A nanobody against a Cryptosporangium anti-sigma factor antagonist

The surface we'll be looking at is a patchwork of helix ends, loops and a little strand, running out to the target's C-terminal tail. The target is an anti-sigma factor antagonist from Cryptosporangium, and the binder is a nanobody of 126 residues. Every structure and binding effect I describe was predicted by computer, and none was measured at the bench.

Here is the target: MNLSVIVSNAGEADNVGVLRLSGELDIATSGTLRQSLDALRDQGRENLVLDLSGVTFCDSTGLGTVATHARWVMQVGGALVVCGLRPDVEAVFAISGLSTVLPTATSLDHAVELAAAGTSPN

And here is the starting nanobody: QVQLVESGGGLVQPGGSLRLSCAASGSDVSKYDHGWYRQAPGKQRELVAHIAIDGGTNYADSVKGRFTISRDNAKNTVYLQMNSLKPEDTAVYYCNEKKPEPWEGGLGFIFRTLSWGQGTQVTVSS

Computed backbone of the complex, before any changes:
Amino acid sequence: MNLSVIVSNAGEADNVGVLRLSGELDIATSGTLRQSLDALRDQGRENLVLDLSGVTFCDSTGLGTVATHARWVMQVGGALVVCGLRPDVEAVFAISGLSTVLPTATSLDHAVELAAAGTSPN
Amino acid sequence: QVQLVESGGGLVQPGGSLRLSCAASGSDVSKYDHGWYRQAPGKQRELVAHIAIDGGTNYADSVKGRFTISRDNAKNTVYLQMNSLKPEDTAVYYCNEKKPEPWEGGLGFIFRTLSWGQGTQVTVSS
């Protein structure tokens, strides 16, 4: 079981960070995601896209990692937008209730547009 | 049209203090969230402090205990008190005004920035 987390910027002017995940997000791998999210939090990067299009499995520990960071983002008036959910992972997000409180998008481009609303004037 | 004007930056020695002001016009600061951000050369803009409509505050870990955000509704101004300044705090500091908006597709919110200030330089150097 492996998880790859690649961190990039959507565009330098927008100040939106993108985390692209590939693999399985679970108790064995969630530490990799948490480390990347903690580093972005320490850098004050509150507008983020979490691209889960490469995620084939997510358990409750993986969901908890996302939820913990989402709480921080909401407290500071930022955005954590999720995109690319595969149907079985989407079902897990829905059962947990997380999909009702996190902005979600079907595409990366739309997710970036949503996250950028907090970084750019009108 | 909302306008935000930052002031109070300058050169200060390590361990010193500065108070930044963000004066708003065209809006009532009591009705919105505000944030202080900073950007050092070659780095991304980072959140420093946030004050919500209800007065709740949150801080980046790097400034917690040293910086305080506050809002004076009578003066229509948001402040950032910066104590125990370190060279790592050197940056241009910006304030913004934002509001939560419901987004289509769920119960969540997107925070929309209404305006950014022009920035004020803070330099911490011996």
């Amino acid at each position: 079981m492996n998880l790859s987390v690649i961190v990039s910027n959507a565009g330098e002017a927008d100040n939106v960070g993108v985390l692209r995940l590939s693999g399985e997000l679970d108790i064995a791998t969630s530490g990799t995601l948490r480390q990347s999210l903690d580093a972005l939090r320490d850098q004050g990067r509150e507008n983020l896209v979490l691209d889960l299009s490469g995620v084939t499995f997510c358990d409750s520990t993986g969901l908890g990692t996302v939820a913990t960071h989402a709480r921080w983002v909401m407290q500071v008036g930022g955005a954590l937008v999720v995109c690319g959910l595969r149907p079985d992972v989407e079902a897990v997000f829905a059962i947990s209730g997380l999909s009702t409180v996190l902005p979600t998008a079907t595409s990366l481009d739309h997710a970036v547009e949503l996250a950028a609303a907090g970084t750019s004037p009108n | 049209q909302v306008q935000l004007v930052e002031s109070g930056g300058g050169l200060v020695q390590p361990g010193g203090s500065l108070r930044l002001s963000c004066a708003a016009s065209g809006s009532d600061v009591s009705k919105y969230d505000h944030g202080w951000y900073r950007q050092a050369p070659g780095k991304q803009r980072e959140l420093v402090a946030h004050i919500a409509i209800d007065g709740g505050t949150n801080y980046a870990d790097s400034v917690k205990g040293r910086f305080t955000i506050s809002r004076d509704n009578a003066k229509n101004t948001v402040y950032l008190q910066m104590n125990s300044l370190k060279p790592e705090d050197t940056a241009v500091y910006y304030c913004n005004e934002k509001k939560p908006e419901p987004w289509e597709g769920g119960l969540g919110f997107i925070f929309r920035t209404l305006s950014w200030g022009q920035g004020t330089q803070v330099t911490v150097s011996s």

I'll number each chain sequentially, without an antibody numbering scheme. At the start, the binder's framework lay against target residues 42 to 46, CDR2 met 75 to 77, and the long CDR3 loop reached across to 100 to 103 and the tail. Each variant was made from the best design so far, which I'll call the template.

We begin with T113R in CDR3. The threonine made a backbone-to-backbone hydrogen bond with target A117 and also bonded to the backbone of G118. Computationally, the binder carrying T113R bound very unfavorably compared with the template. No reliable pose emerged, perhaps because a long, charged side chain could not fit where the two backbones ran so close.

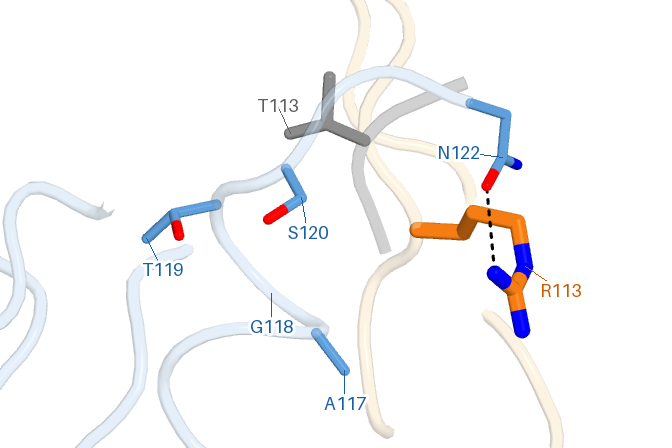
T113R beside target A117, G118 and T119, with the old side chain gray, the new one orange and the target's residues blue. Throughout, dashed lines are the polar contacts of just the one model drawn; the discussion ignores those that don't recur across predictions.

Next came L107R, also in CDR3, where the leucine had hydrogen-bonded to target T100 through its backbone. Judged against the template, L107R conferred essentially no change in predicted binding. The arginine rested against T100 without that bond, while binder I110 gained target L114 and binder L47 lost target E46. Those shifts may have cancelled out, and the template stayed.

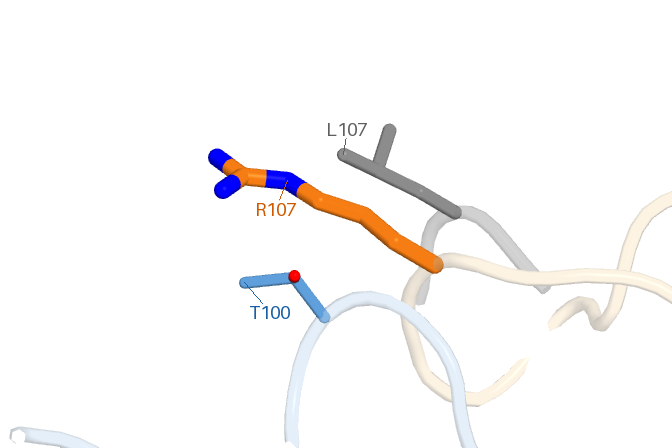
L107R beside target T100.

One residue along, G108N replaced a glycine that only grazed target T100 and V101. With G108N present, the binder's hold was predicted to loosen sharply. The model could not place this variant with confidence. Glycine takes little room and allows unusual backbone angles, and the loop may have needed either property.

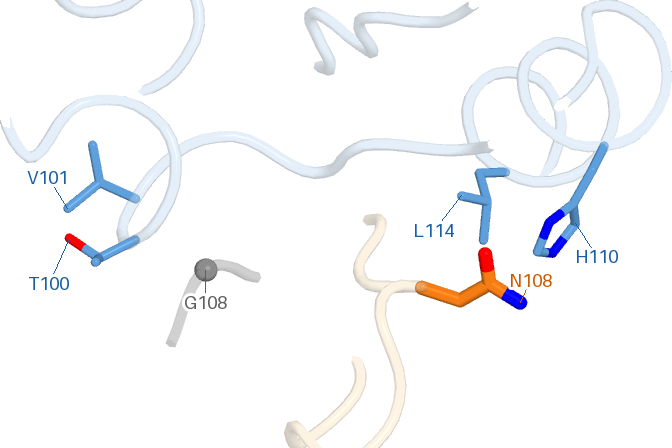
G108N, laid onto the template's pose, near target T100 and V101.

The next variant combined N58L, G106E and G108A. In CDR2, N58 hydrogen-bonded to the backbone of target Q75 and leaned on Q75 and V76, while both glycines brushed T100. By the calculation, this set was likely a major setback, with no dependable pose. Leucine cannot make that side-chain bond, and replacing glycines restricts a loop, but we cannot divide the blame.

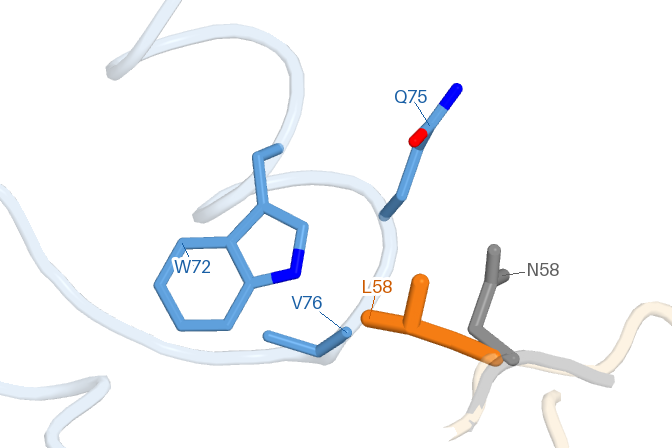
N58L, laid onto the template's pose, near target W72, Q75 and V76.

Then came W103T, F111H and S115G, all in CDR3. W103 lay against target L102 and P103. F111 lay against M74 and G77 and paired backbones with G118, and S115 had no lasting contact. This variant's predicted binding outperformed the template's, so all three changes were carried forward.

T103 now touched target P103 and L114. H111 kept G77 and G118 and added a hydrogen bond to the backbone of G78, while G115 stayed clear. Binder I110 picked up target A79 and L114, and binder R112 picked up A117, although some contacts went, including L107's bond to T100. A ring that can hydrogen-bond plausibly suits a glycine loop with exposed backbone, but no change here was tested alone.

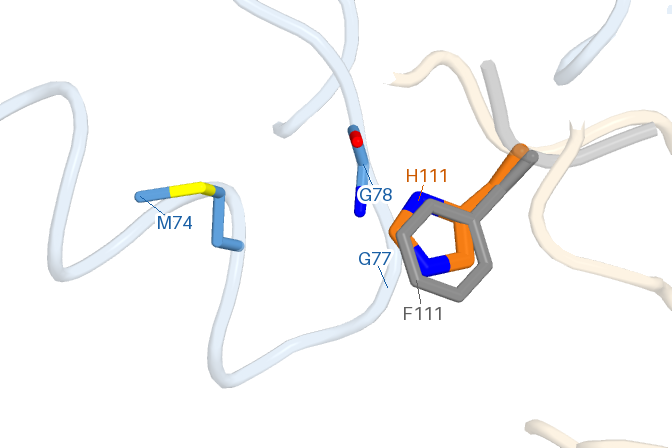
F111H beside target M74, G77 and G78.

On this template, I110L altered an isoleucine that nestled against target A79, P103 and L114. Computationally, the binder carrying I110L bound far less favorably than the template, and its pose was uncertain. Leucine is the same size and similarly hydrophobic, so I would infer that shape mattered: isoleucine branches right next to the backbone, and leucine one carbon further out.

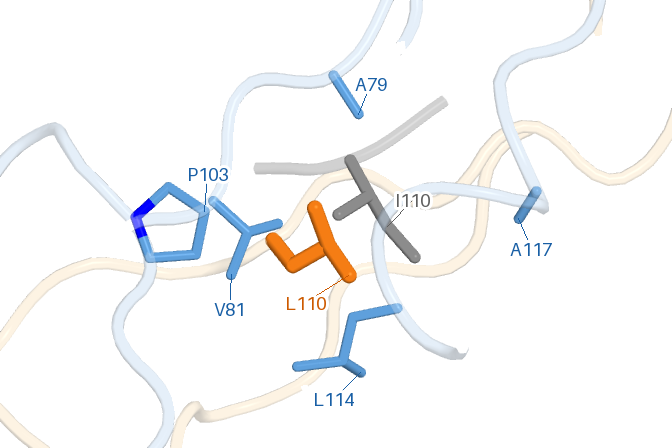
I110L among target A79, P103 and L114.

N58H, L107S and G108L were tried together. N58 still bonded to target Q75, L107 rested on T100, and G108 skimmed residues 100 to 103. Judged against the template, the trio conferred greatly diminished binding in the model, with no trustworthy pose. Losing G108 might have been enough, given the asparagine result, though the other changes could have contributed.

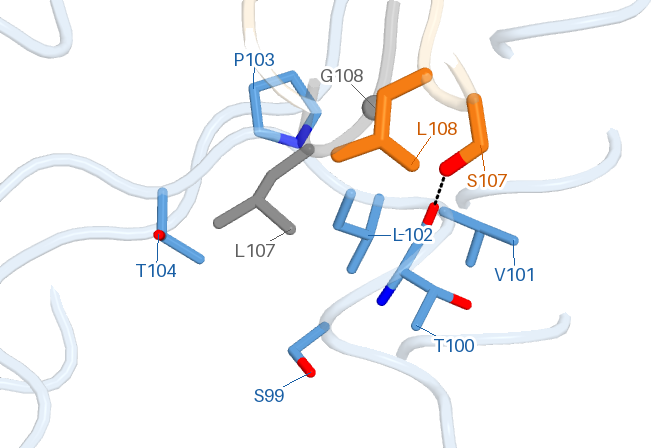
G108L and L107S beside target residues S99 to T104.

N58E then changed that CDR2 asparagine alone, with its hydrogen bond and packing at target Q75. With N58E present, the hold was expected to loosen drastically, and no convincing complex formed. Asparagine can donate a hydrogen bond to a backbone carbonyl, whereas charged glutamate cannot and is also longer. A compact donor may be what this spot required.

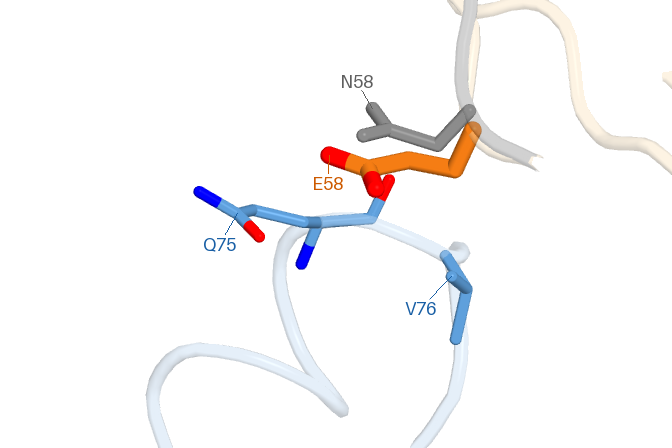
N58E, laid onto the template's pose, near target Q75 and V76.

L107K returned to the leucine resting on target T100. This was likely an improvement in computed binding, and it joined the template. The lysine made only glancing contact with S99, T100, L102 and P103, so the contacts don't explain the gain. Nor was positive charge clearly the answer, since arginine had made no difference on the earlier template.

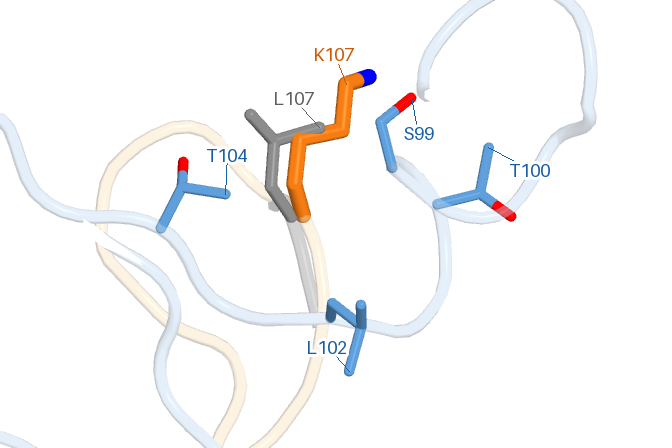
L107K near target S99, T100, L102 and T104.

R112K exchanged one positive residue for another in CDR3, where the arginine lay against target A117. The R112K variant's predicted binding badly underperformed the template's. The lysine met the target's terminal N122 instead, and hydrogen-bonded to it. Meanwhile binder I110 lost target A79 and L114, and H111 lost its backbone bond to G118. Arginine seems to have helped seat its neighbors in a way that charge alone could not.

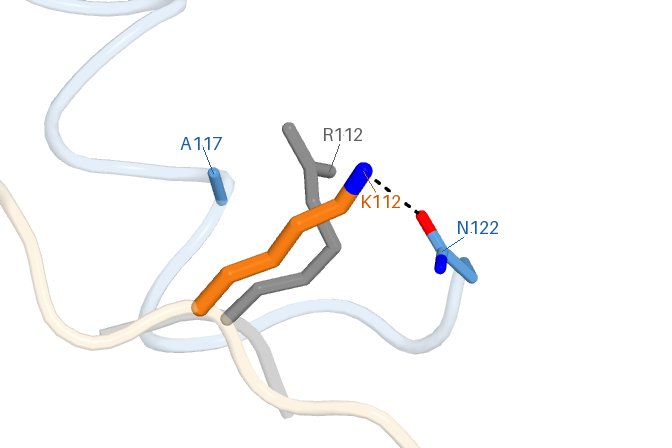
R112K with target A117 and N122.

P100K replaced a proline in the binder's CDR3 that had no persistent contact with the target. Computationally, the binder carrying P100K bound favorably compared with the template, and took its place. The lysine just brushed target M74, and binder I110 let go of L114, which hardly accounts for a gain. Removing proline's rigid ring may have let the loop settle, but that is a guess.

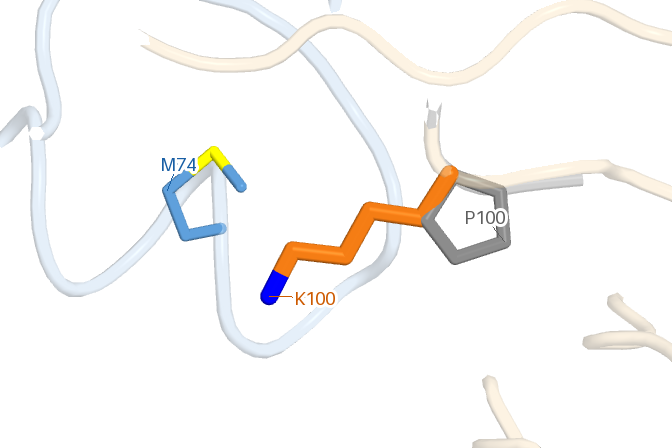
P100K near target M74.

The next variant carried K107S, I110L and R112L. K107 lightly touched target S99 and residues 102 to 104, I110 sat against A79 and P103, and R112 against A117. Judged against the template, these changes conferred much poorer predicted binding, without a credible pose. I110L had been damaging alone and might suffice here, so we learn little about the other two.

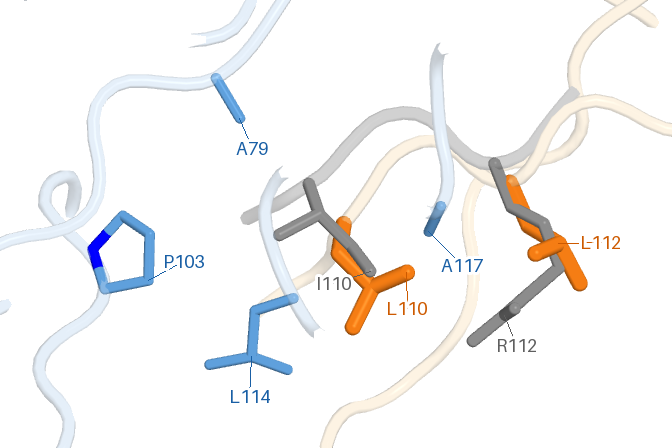
I110L and R112L, laid onto the template's pose, near target A79, P103, L114 and A117.

I110W, H111M and R112P rewrote three consecutive residues. I110 covered target A79 and P103, H111 touched M74 and G77 and bonded to G78 and G118, and R112 covered A117. With these present, the modelled hold loosened severely, leaving no clear pose. Tryptophan is bulky, methionine lacks histidine's hydrogen-bonding ring, and proline constrains the backbone, so any of them could have been responsible.

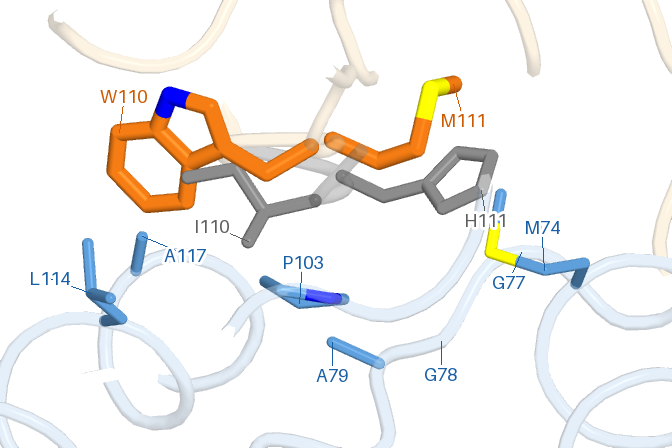
I110W and H111M, laid onto the template's pose, near target M74, G77, G78, A79 and P103.

I110Q put a polar amide in place of the isoleucine lying on target A79 and P103. The prediction made I110Q likely a large setback, and the binder could not be positioned reliably. This nonpolar patch presumably offered an amide little in return for shedding its water. Like leucine, glutamine also lacks isoleucine's early branch.

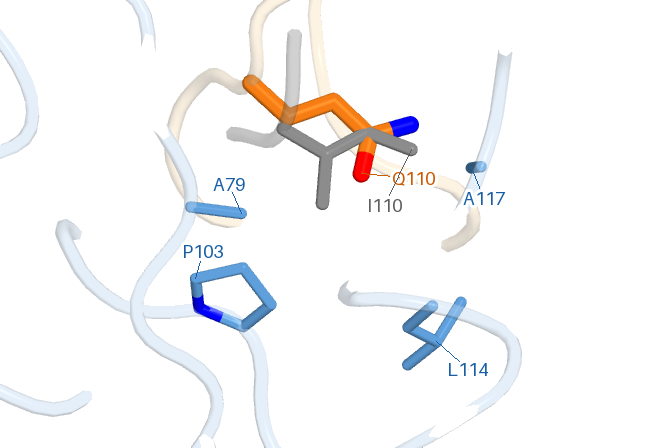
I110Q among target A79, P103, L114 and A117.

H111L removed the histidine that touched target M74 and G77, hydrogen-bonded to the backbone of G78 and paired backbones with G118. The H111L variant's computed binding fell far short of the template's, again with no settled pose. Leucine cannot make the bond to G78, but neither could the original phenylalanine, which did dock. So a flat ring probably mattered here too.

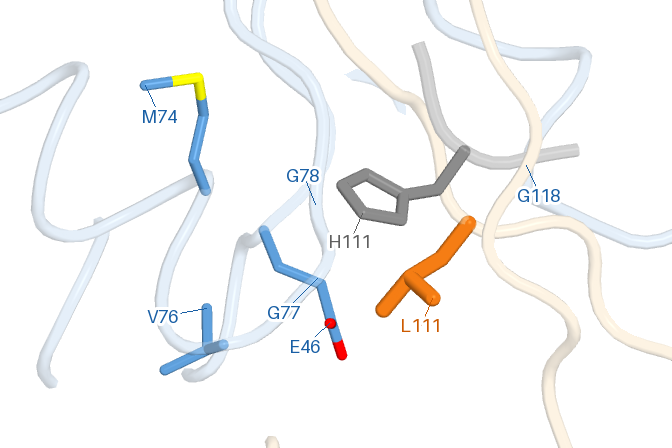
H111L beside target M74, G77, G78 and G118.

F109I changed a CDR3 phenylalanine that lay in light contact with target M74, A79, V101 and P103. Computationally, the binder carrying F109I bound unfavorably compared with the template. The isoleucine pressed on M74 and made a backbone hydrogen bond with V101, but binder I110 lost A79. The ring may have been supporting that neighbor's position.

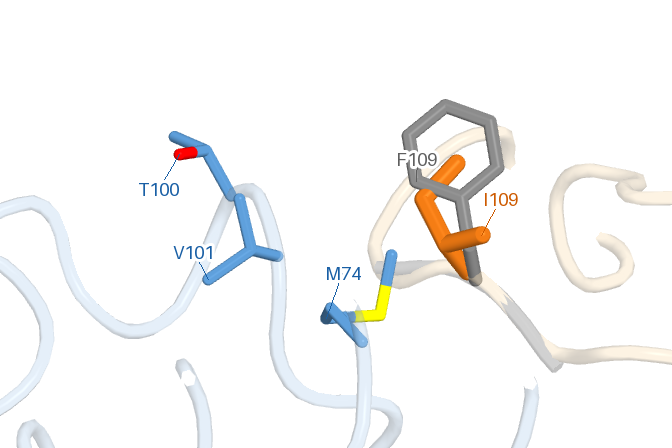
F109I beside target M74, T100 and V101.

F109L offered leucine in place of that same loosely touching phenylalanine. Judged against the template, F109L conferred diminished predicted binding. Leucine also rested on target M74, this time with no loss of contacts elsewhere. Taking both replacements together, the broad aromatic ring probably filled this space or shaped the loop better than a smaller aliphatic group.

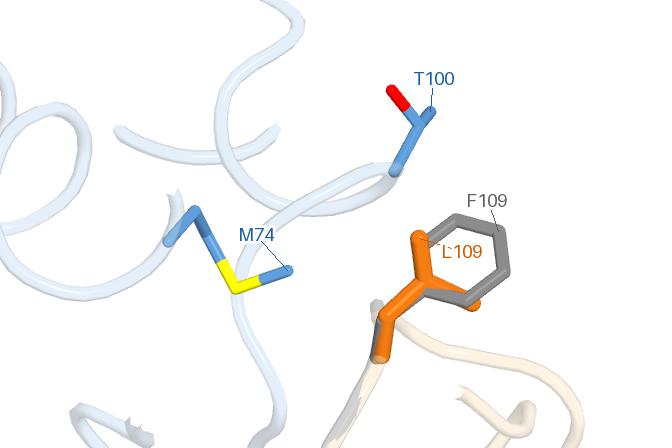
F109L beside target M74 and T100.

That leaves the best design as the one carrying P100K, W103T, L107K, F111H and S115G. It was predicted to bind far better than the starting nanobody, with a confidently modelled interface.

Here is its sequence: QVQLVESGGGLVQPGGSLRLSCAASGSDVSKYDHGWYRQAPGKQRELVAHIAIDGGTNYADSVKGRFTISRDNAKNTVYLQMNSLKPEDTAVYYCNEKKKEPTEGGKGFIHRTLGWGQGTQVTVSS

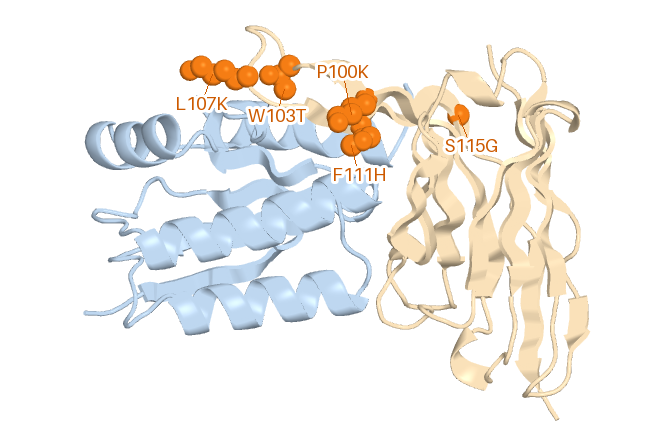
The whole final complex, with the target pale blue, the binder pale orange and the side chains that differ from the start as orange spheres.

So what did this target want? The predictions favored a binder that hydrogen-bonded to its exposed backbone. Binder N58, H50, K98 and H111 addressed target residues 75 to 78, while H111 and T113 paired with G118 and A117. Framework residues Y37 and L47, never varied, held target E46 and G44.

For the binder's side chains, the predictions favored a compact donor at 58, glycine at 108, an aromatic ring at 109, and isoleucine at 110 against target A79 and P103. They favored a flat ring at 111, with histidine in the best design, arginine at 112, and a small threonine at 113. Lysine was preferred at the lightly engaged positions 100 and 107, for reasons that remained unclear.

What the predictions discouraged was glutamate at 58 and the changes tried anywhere from 108 to 113, apart from histidine at 111. Even swaps that looked conservative, isoleucine to leucine and arginine to lysine, were computed to cost a great deal there.